Designing a small helical binder for a bacterial acyl carrier protein

A lone serine, polar among largely hydrophobic and acidic neighbors, marks the site studied here on a bacterial acyl carrier protein. The binder is a 70-residue miniprotein that faces this mostly helical surface with two helices.

Target sequence: MTQPHTSPPSSRPGAPPATTADAADPSGEPRPGEVVATVAQLVGEVIGEEYVADLDIGPDTSFSDDLEMESIEFVALAEALQLRFGERVDFVAWLAELELDDLIDMTVGRVAAFIEDCLSR

Starting binder: QPLSSGEKKEIRRLYESFAELLEKFEEKEEKLKKEVKKNPGDKKLKKKLEKIRDFIKFIRFRVRYYKRQL

Predicted complex (target, then binder):
């Protein structure tokens, strides 16, 4: 019997949710638009895909004013970003150094710029 | 189920990052409390204080969550 379809399910019981970026390039620096797109994808995962389906999320998009994200959702996004980009990007530690007004006025582009800077080092 | 060495390292890193964030935000809250006390009619300052307190609530939850796993 050579059916290796022993249905090895890709299920990973008890594992944290894995990223689905199967074709992720492990080699290096993402292009500038790639990080913005990844941040936008994670926003959709945090607040619900139905809330972002008709939005044009770009670098000038404000998390608070344009996406109406509450503090709980922004903290969840910060966690998601840190898990997604790994130890090269200590996003949560970066937030610790910001002034509150910078956090309240935060945009997708500013988050992406920080991540791009970390990945270029 | 026991965590791998790599999973435990990532959990500790997240714990430490959120713990530092909590510490810094508690400092910001204390400063903001003093500003609100000096300007009791300033609704913008009061809303800011409420906002930082919301952040602290959810950050503290993450700190406890990751600490429990170590």
């Amino acid at each position: 019997m050579t059916q290796p379809h022993t249905s090895p399910p890709s299920s990973r019981p008890g594992a944290p949710p894995a990223t689905t970026a199967d074709a992720a390039d492990p080699s290096g620096e993402p292009r500038p638009g790639e990080v913005v797109a990844t941040v936008a994808q994670l926003v959709g995962e945090v607040i619900g895909e139905e809330y972002v389906a008709d939005l044009d999320i770009g670098p000038d998009t404000s998390f608070s004013d344009d996406l109406e994200m509450e503090s709980i959702e922004f903290v969840a996004l910060a966690e998601a970003l840190q898990l997604r980009f790994g130890e090269r990007v200590d996003f949560v530690a970066w937030l610790a150094e910001l002034e509150l007004d910078d956090l309240i006025d935060m945009t997708v582009g500013r988050v992406a710029a920080f991540i791009e800077d970390c990945l270029s080092r | 189920q026991p965590l791998s060495s790599g999973e435990k390292k990532e959990i500790r890193r997240l714990y430490e990052s959120f713990a530092e964030l909590l510490e810094k935000f508690e400092e910001k809250e204390e400063k903001l409390k003093k500003e609100v006390k000096k300007n009791p009619g300033d609704k913008k300052l009061k809303k800011k204080l409420e906002k930082i307190r919301d952040f602290i609530k959810f950050i503290r939850f993450r700190v406890r969550y990751y600490k429990r796993q170590l």

The structures here are computer models, so read every effect on binding as a prediction, not a measurement. Each variant is built from, and compared with, the best design so far, called the reference. Mutations are always in the binder.

1. Problem: Classify the predicted effect of L21W on binding as increased, decreased or unchanged. Solution: Increased. In the binder's first helix, L21 rests against the target's V92, L95 and A96. Tryptophan keeps those partners and also reaches the target's V75, A78 and L103, so its broad ring probably covers a hydrophobic patch that leucine only partly fills. Nearby, binder K24 and K28 form salt bridges with target E97 and E99, K28 gives up a backbone hydrogen bond, and binder K51 meets target L100. This variant becomes the reference.

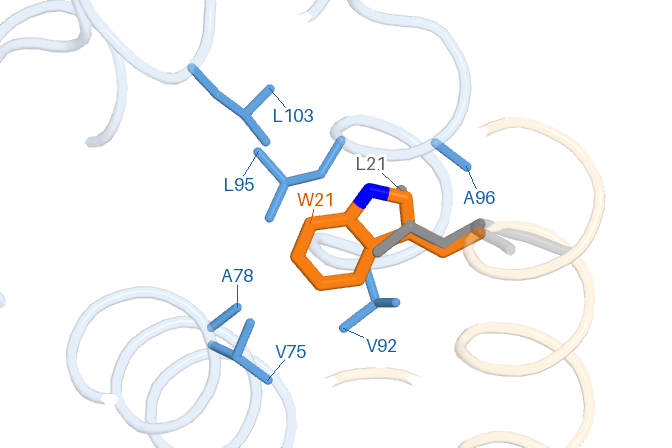
L21W, with the old side chain in gray, the new one in orange, and target V75, A78, V92, L95, A96 and L103 in blue. Each close-up shows one of several predicted models, with close polar atoms joined by dashes; only those that persist from model to model count as bonds in the text.

2. Problem: With K9R, is the binder predicted to become less sticky toward the target? Solution: No, about equally sticky. K9, early in the first helix, only grazes the target's E87. Arginine keeps the positive charge but finds no lasting partner, so there seems little to gain or lose. The reference keeps K9.

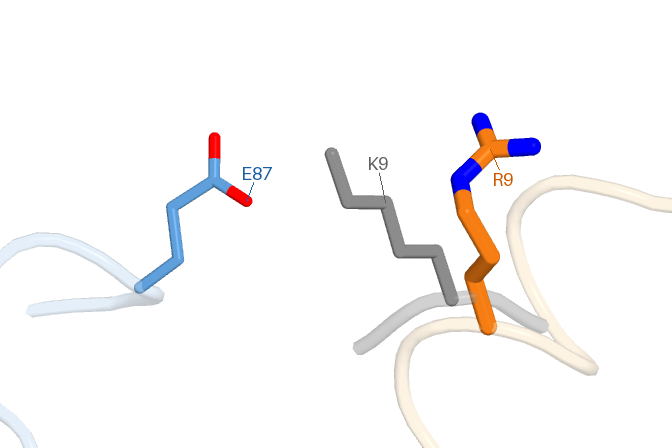
K9R beside target E87.

3. Problem: Is predicted binding preserved in the S4T variant? Solution: Yes, essentially preserved. Position 4 lies in the loop before the binder's first helix, where neither serine nor threonine makes steady contact with the target. An extra methyl group presumably matters little there, and the mutation is not kept.

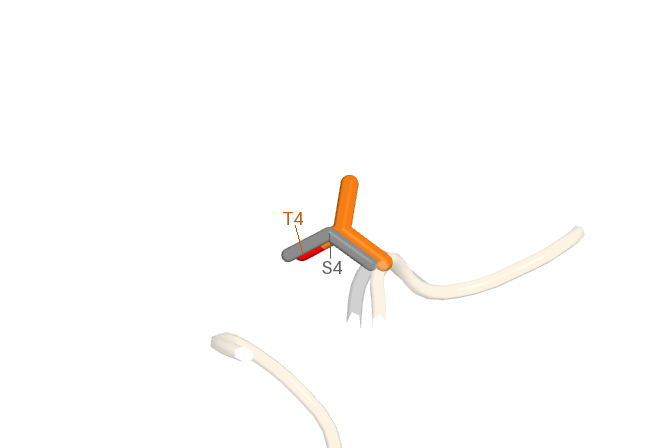
S4T, with no target residue near enough to be drawn.

4. Problem: Is predicted binding diminished in the variant combining K9Q and E20Q? Solution: No, it is undiminished, though no better. In the first helix, Q9 loses the lysine's faint touch on target E87. Binder E20 sits near the like-charged target E97, and glutamine replaces that pairing with a hydrogen bond. The exchange looks favorable, but it may be worth little in water, or be offset by K9Q. Neither mutation is carried forward.

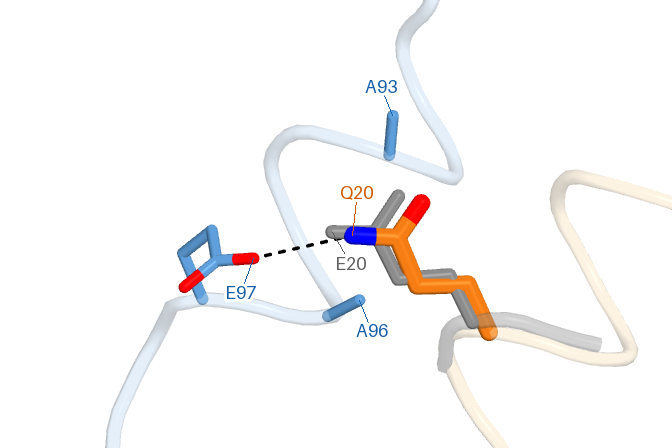
E20Q near target A93, A96 and E97.

5. Problem: Does F55Y increase predicted binding, decrease it or leave it unchanged? Solution: It leaves it about unchanged. F55, in the binder's second helix, lies against the target's serine, S71, along with F74, V75, L100 and L103. Tyrosine meets the same residues, which suggests that its ring does the same work while the hydroxyl adds little. F55 stays.

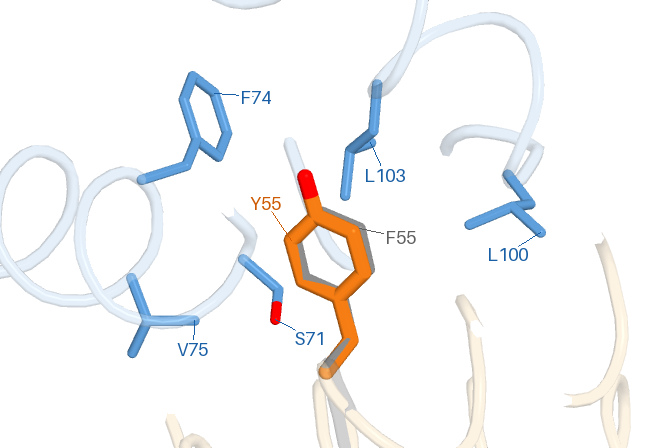
F55Y among target S71, F74, V75, L100 and L103.

6. Problem: With F25M and Y66L together, does the modeled binder become less sticky? Solution: No, it is about as sticky. In the first helix, F25 touches target L100 and L103, while methionine keeps only L103. Late in the second helix, leucine gives up the packing and hydrogen bond that Y66 makes with target E79. Elsewhere, binder L14 reaches E79, and K28 trades its salt bridge for hydrogen bonds to the target's backbone, while binder K51 and F55 slip off target L100 and V75, respectively. The gains may offset the losses, but the contacts do not settle this. The reference stands.

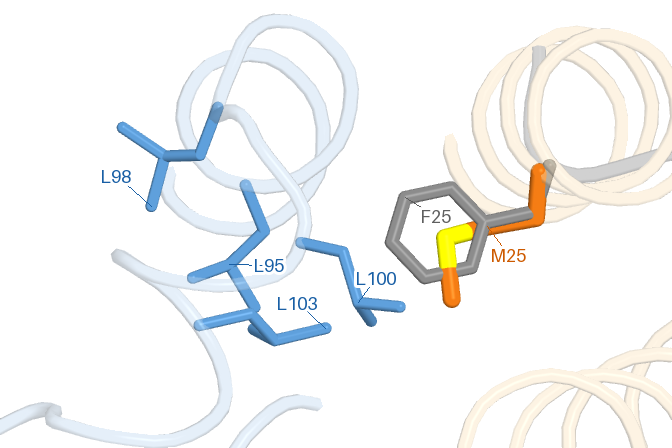
F25M near target L95, L98, L100 and L103.

7. Problem: Is predicted binding preserved in the variant carrying L14M and Y66W? Solution: Preserved and improved. In the first helix, L14 lies against target Q82 and L83, and the longer, flexible methionine adds E79. From the second helix, W66 retains tyrosine's packing and hydrogen bond with E79 and extends to L83. Binder E10 also meets L83, and binder R13 settles against target Q82, hydrogen bonding to its backbone. Fuller coverage of this stretch of target helix plausibly explains the gain, though neither mutation can be credited alone. Both join W21 in the new reference.

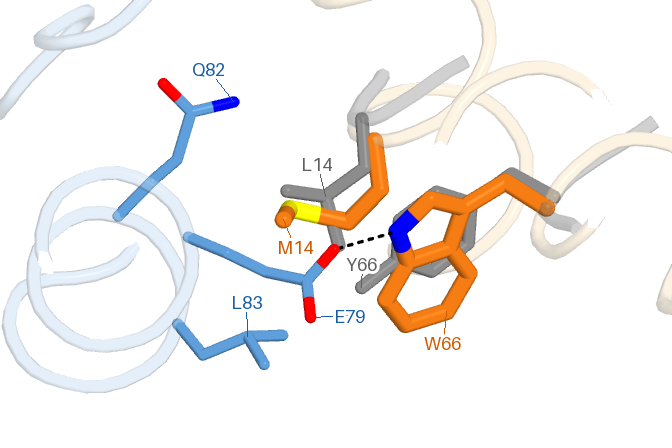
L14M and Y66W around target E79, Q82 and L83.

8. Problem: Is predicted binding diminished when F55Y is made in this new reference? Solution: No, it is about the same. Tyrosine again matches phenylalanine's contacts with target S71, F74, V75, L100 and L103. The two rings appear interchangeable in both backgrounds, and F55 is retained.

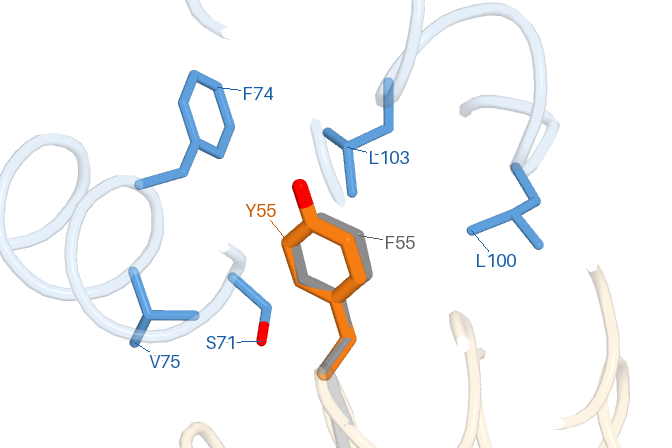
F55Y in the updated binder, with target S71, F74, V75, L100 and L103.

9. Problem: Classify the predicted effect of K51V on binding: increased, decreased or unchanged? Solution: Essentially unchanged. K51, in the second helix, hydrogen bonds to target S71 and leans on L100 and I104. Valine cannot make that bond but keeps both hydrophobic contacts, suggesting that the bond is dispensable. The reference keeps its lysine.

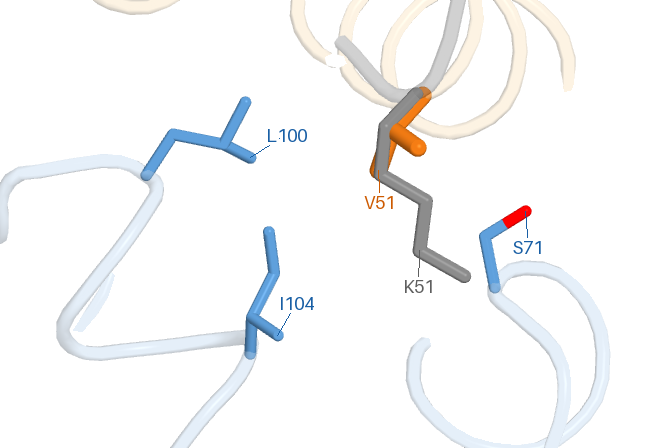
K51V with target S71, L100 and I104.

10. Problem: Is F55H expected to make the binder less sticky toward the target? Solution: No, about equally sticky. The smaller, more polar ring still touches target S71 and L103 but loses F74, V75 and L100. It gains a hydrogen bond to S71, while binder F25 picks up target A96. These additions may compensate for the lost packing. Histidine is not adopted.

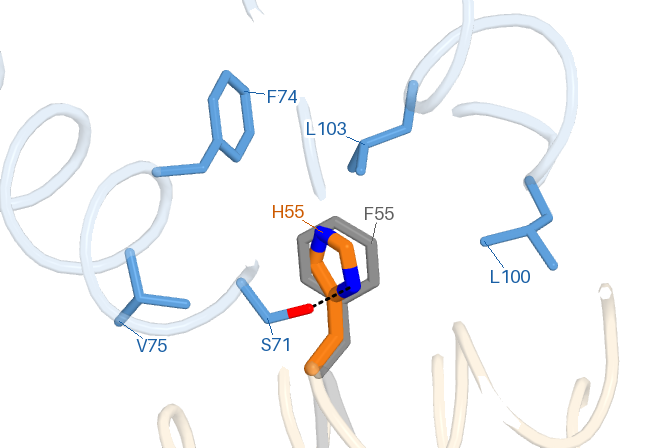
F55H among target S71, F74, V75, L100 and L103.

11. Problem: Does the K48H variant preserve predicted binding? Solution: Yes, essentially. K48, in the second helix, rests on target L100 and forms a salt bridge with D101. Histidine stays on L100 and hydrogen bonds to D101 instead, so a full positive charge seems unnecessary here. The reference is unchanged.

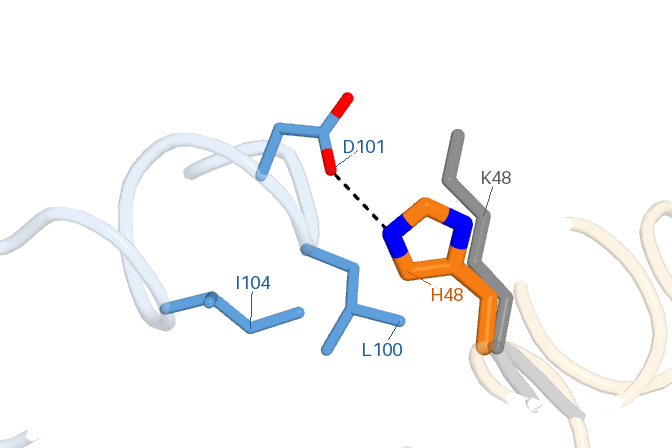
K48H near target L100, D101 and I104.

12. Problem: Is predicted binding diminished in the K51T variant? Solution: No, it holds about level. Like valine, threonine loses the hydrogen bond to target S71 and remains against L100 and I104. A short, branched side chain apparently serves as well as the carbon stem of lysine, but with no advantage, K51 stays.

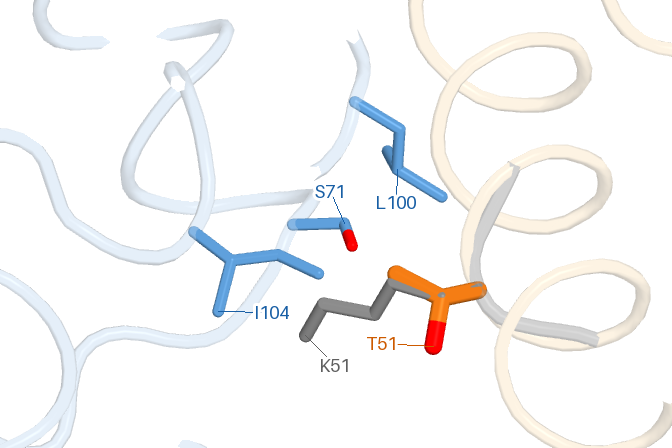
K51T with target S71, L100 and I104, the old binder laid onto the new pose.

13. Problem: Is predicted binding increased, decreased or unchanged by F55N together with I59Y? Solution: Decreased, by a large margin. In the reference, binder F55 spans target S71, F74, V75, L100 and L103, and I59, one helical turn along, touches V75. The variant cannot be placed reliably on the target, so its contacts are unknown. Small, polar asparagine may abandon a surface that all the rings tried can at least partly cover, and bulky tyrosine may crowd V75. Either or both could be responsible, and the pair is discarded.

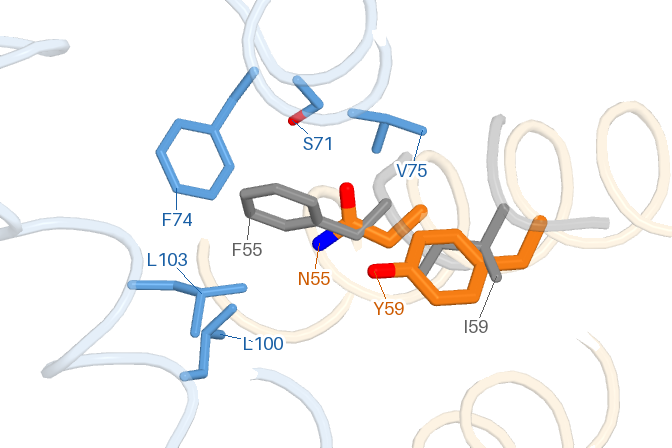
F55N and I59Y laid onto the earlier design's pose, with target S71, F74, V75, L100 and L103.

14. Problem: With M14T and K48L, is the binder predicted to become less sticky? Solution: No, about equally sticky. Where M14 packs against target E79, Q82 and L83, the short threonine merely brushes the last two. L48 keeps target L100 but loses the salt bridge to D101. Binder R13 leaves target Q82 and G86 and pairs with D90, which may make up some of the loss. Methionine at 14 thus looks replaceable, at least in this combination, but the reference stands.

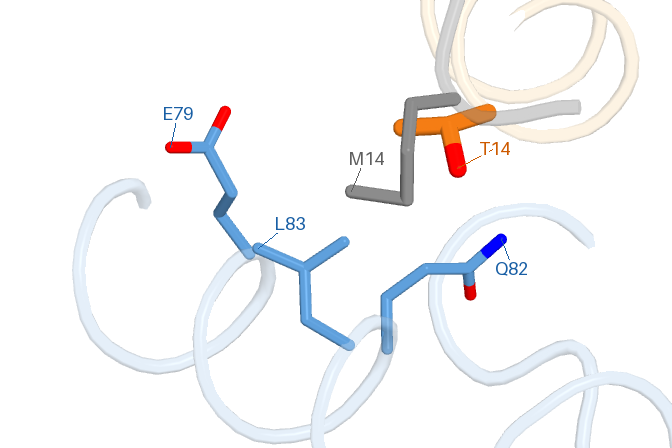
M14T beside target E79, Q82 and L83.

15. Problem: Is predicted binding preserved in the variant with K48Y and F58H? Solution: Yes, essentially preserved. Y48 keeps target L100, exchanges the D101 salt bridge for packing and a hydrogen bond, and reaches I104. Farther along the second helix, H58 touches target S71, I72 and V75, just as F58 does. The wider reach at 48 brings no net gain, perhaps because it adds little or because the more polar ring at 58 offsets it. Neither mutation is kept.

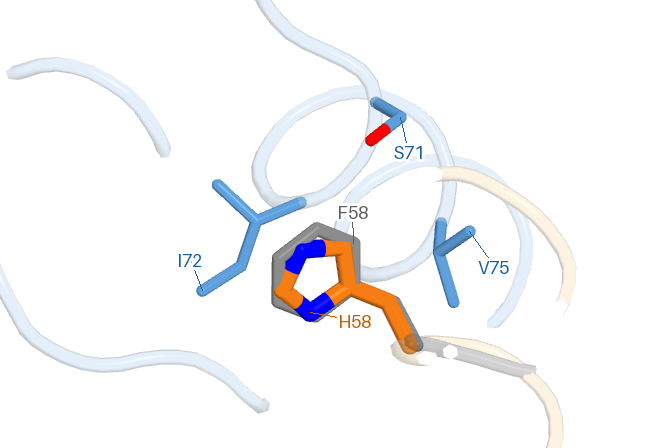
F58H with target S71, I72 and V75, the old binder laid onto the new pose.

16. Problem: Does F58L diminish predicted binding? Solution: No, it is about the same. Leucine holds on to target S71 and I72 while losing V75. Binder W21, F55 and I59 also touch V75 in the reference, which may be why this loss is tolerated. F58 remains.

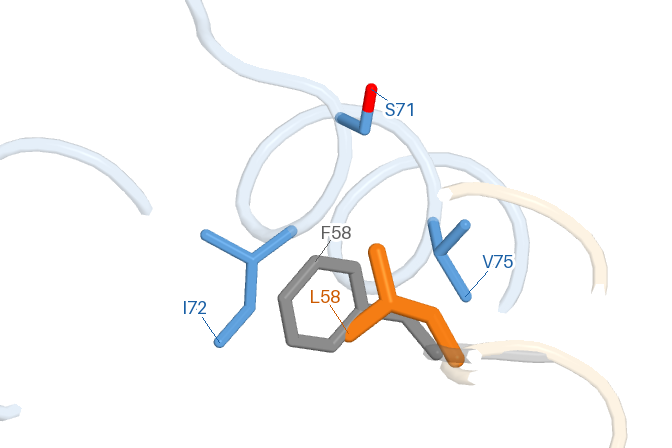
F58L beside target S71, I72 and V75.

The best design overall is variant 7, which carries L14M, L21W and Y66W and is predicted to bind better than the starting binder, with a confidently modeled interface.

Final binder: QPLSSGEKKEIRRMYESFAEWLEKFEEKEEKLKKEVKKNPGDKKLKKKLEKIRDFIKFIRFRVRYWKRQL

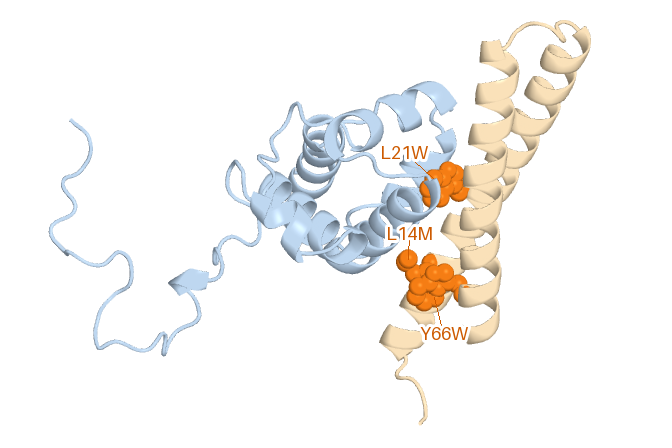
The whole final complex, with the target in pale blue, the binder in pale orange and the side chains that differ from the start as orange spheres.

For this target, the predictions favor broad hydrophobic coverage. The clearest case is tryptophan at binder position 21, spread over target V75, A78, V92, L95 and A96. They also favor methionine at 14 together with tryptophan at 66, around target E79, Q82 and L83, although the share of each is unresolved. On the patch formed by target S71, F74, V75, L100 and L103, they support a ring at binder position 55, whether phenylalanine, tyrosine or histidine, with isoleucine retained at 59.

The surrounding positions appear more forgiving. Binder positions 48, 51 and 58 accept varied side chains that stay in touch with target L100, I104 and I72, respectively. Binder K9, K24, K28, K48 and R62 pair with acidic target residues in the final model, but none of the mutations at 9 or 48, nor the removal of the like charge at 20, comes with a predicted gain. The combination to avoid is asparagine at 55 with tyrosine at 59: the predictions favor keeping a ring over that hydrophobic patch and a compact nonpolar side chain beside it.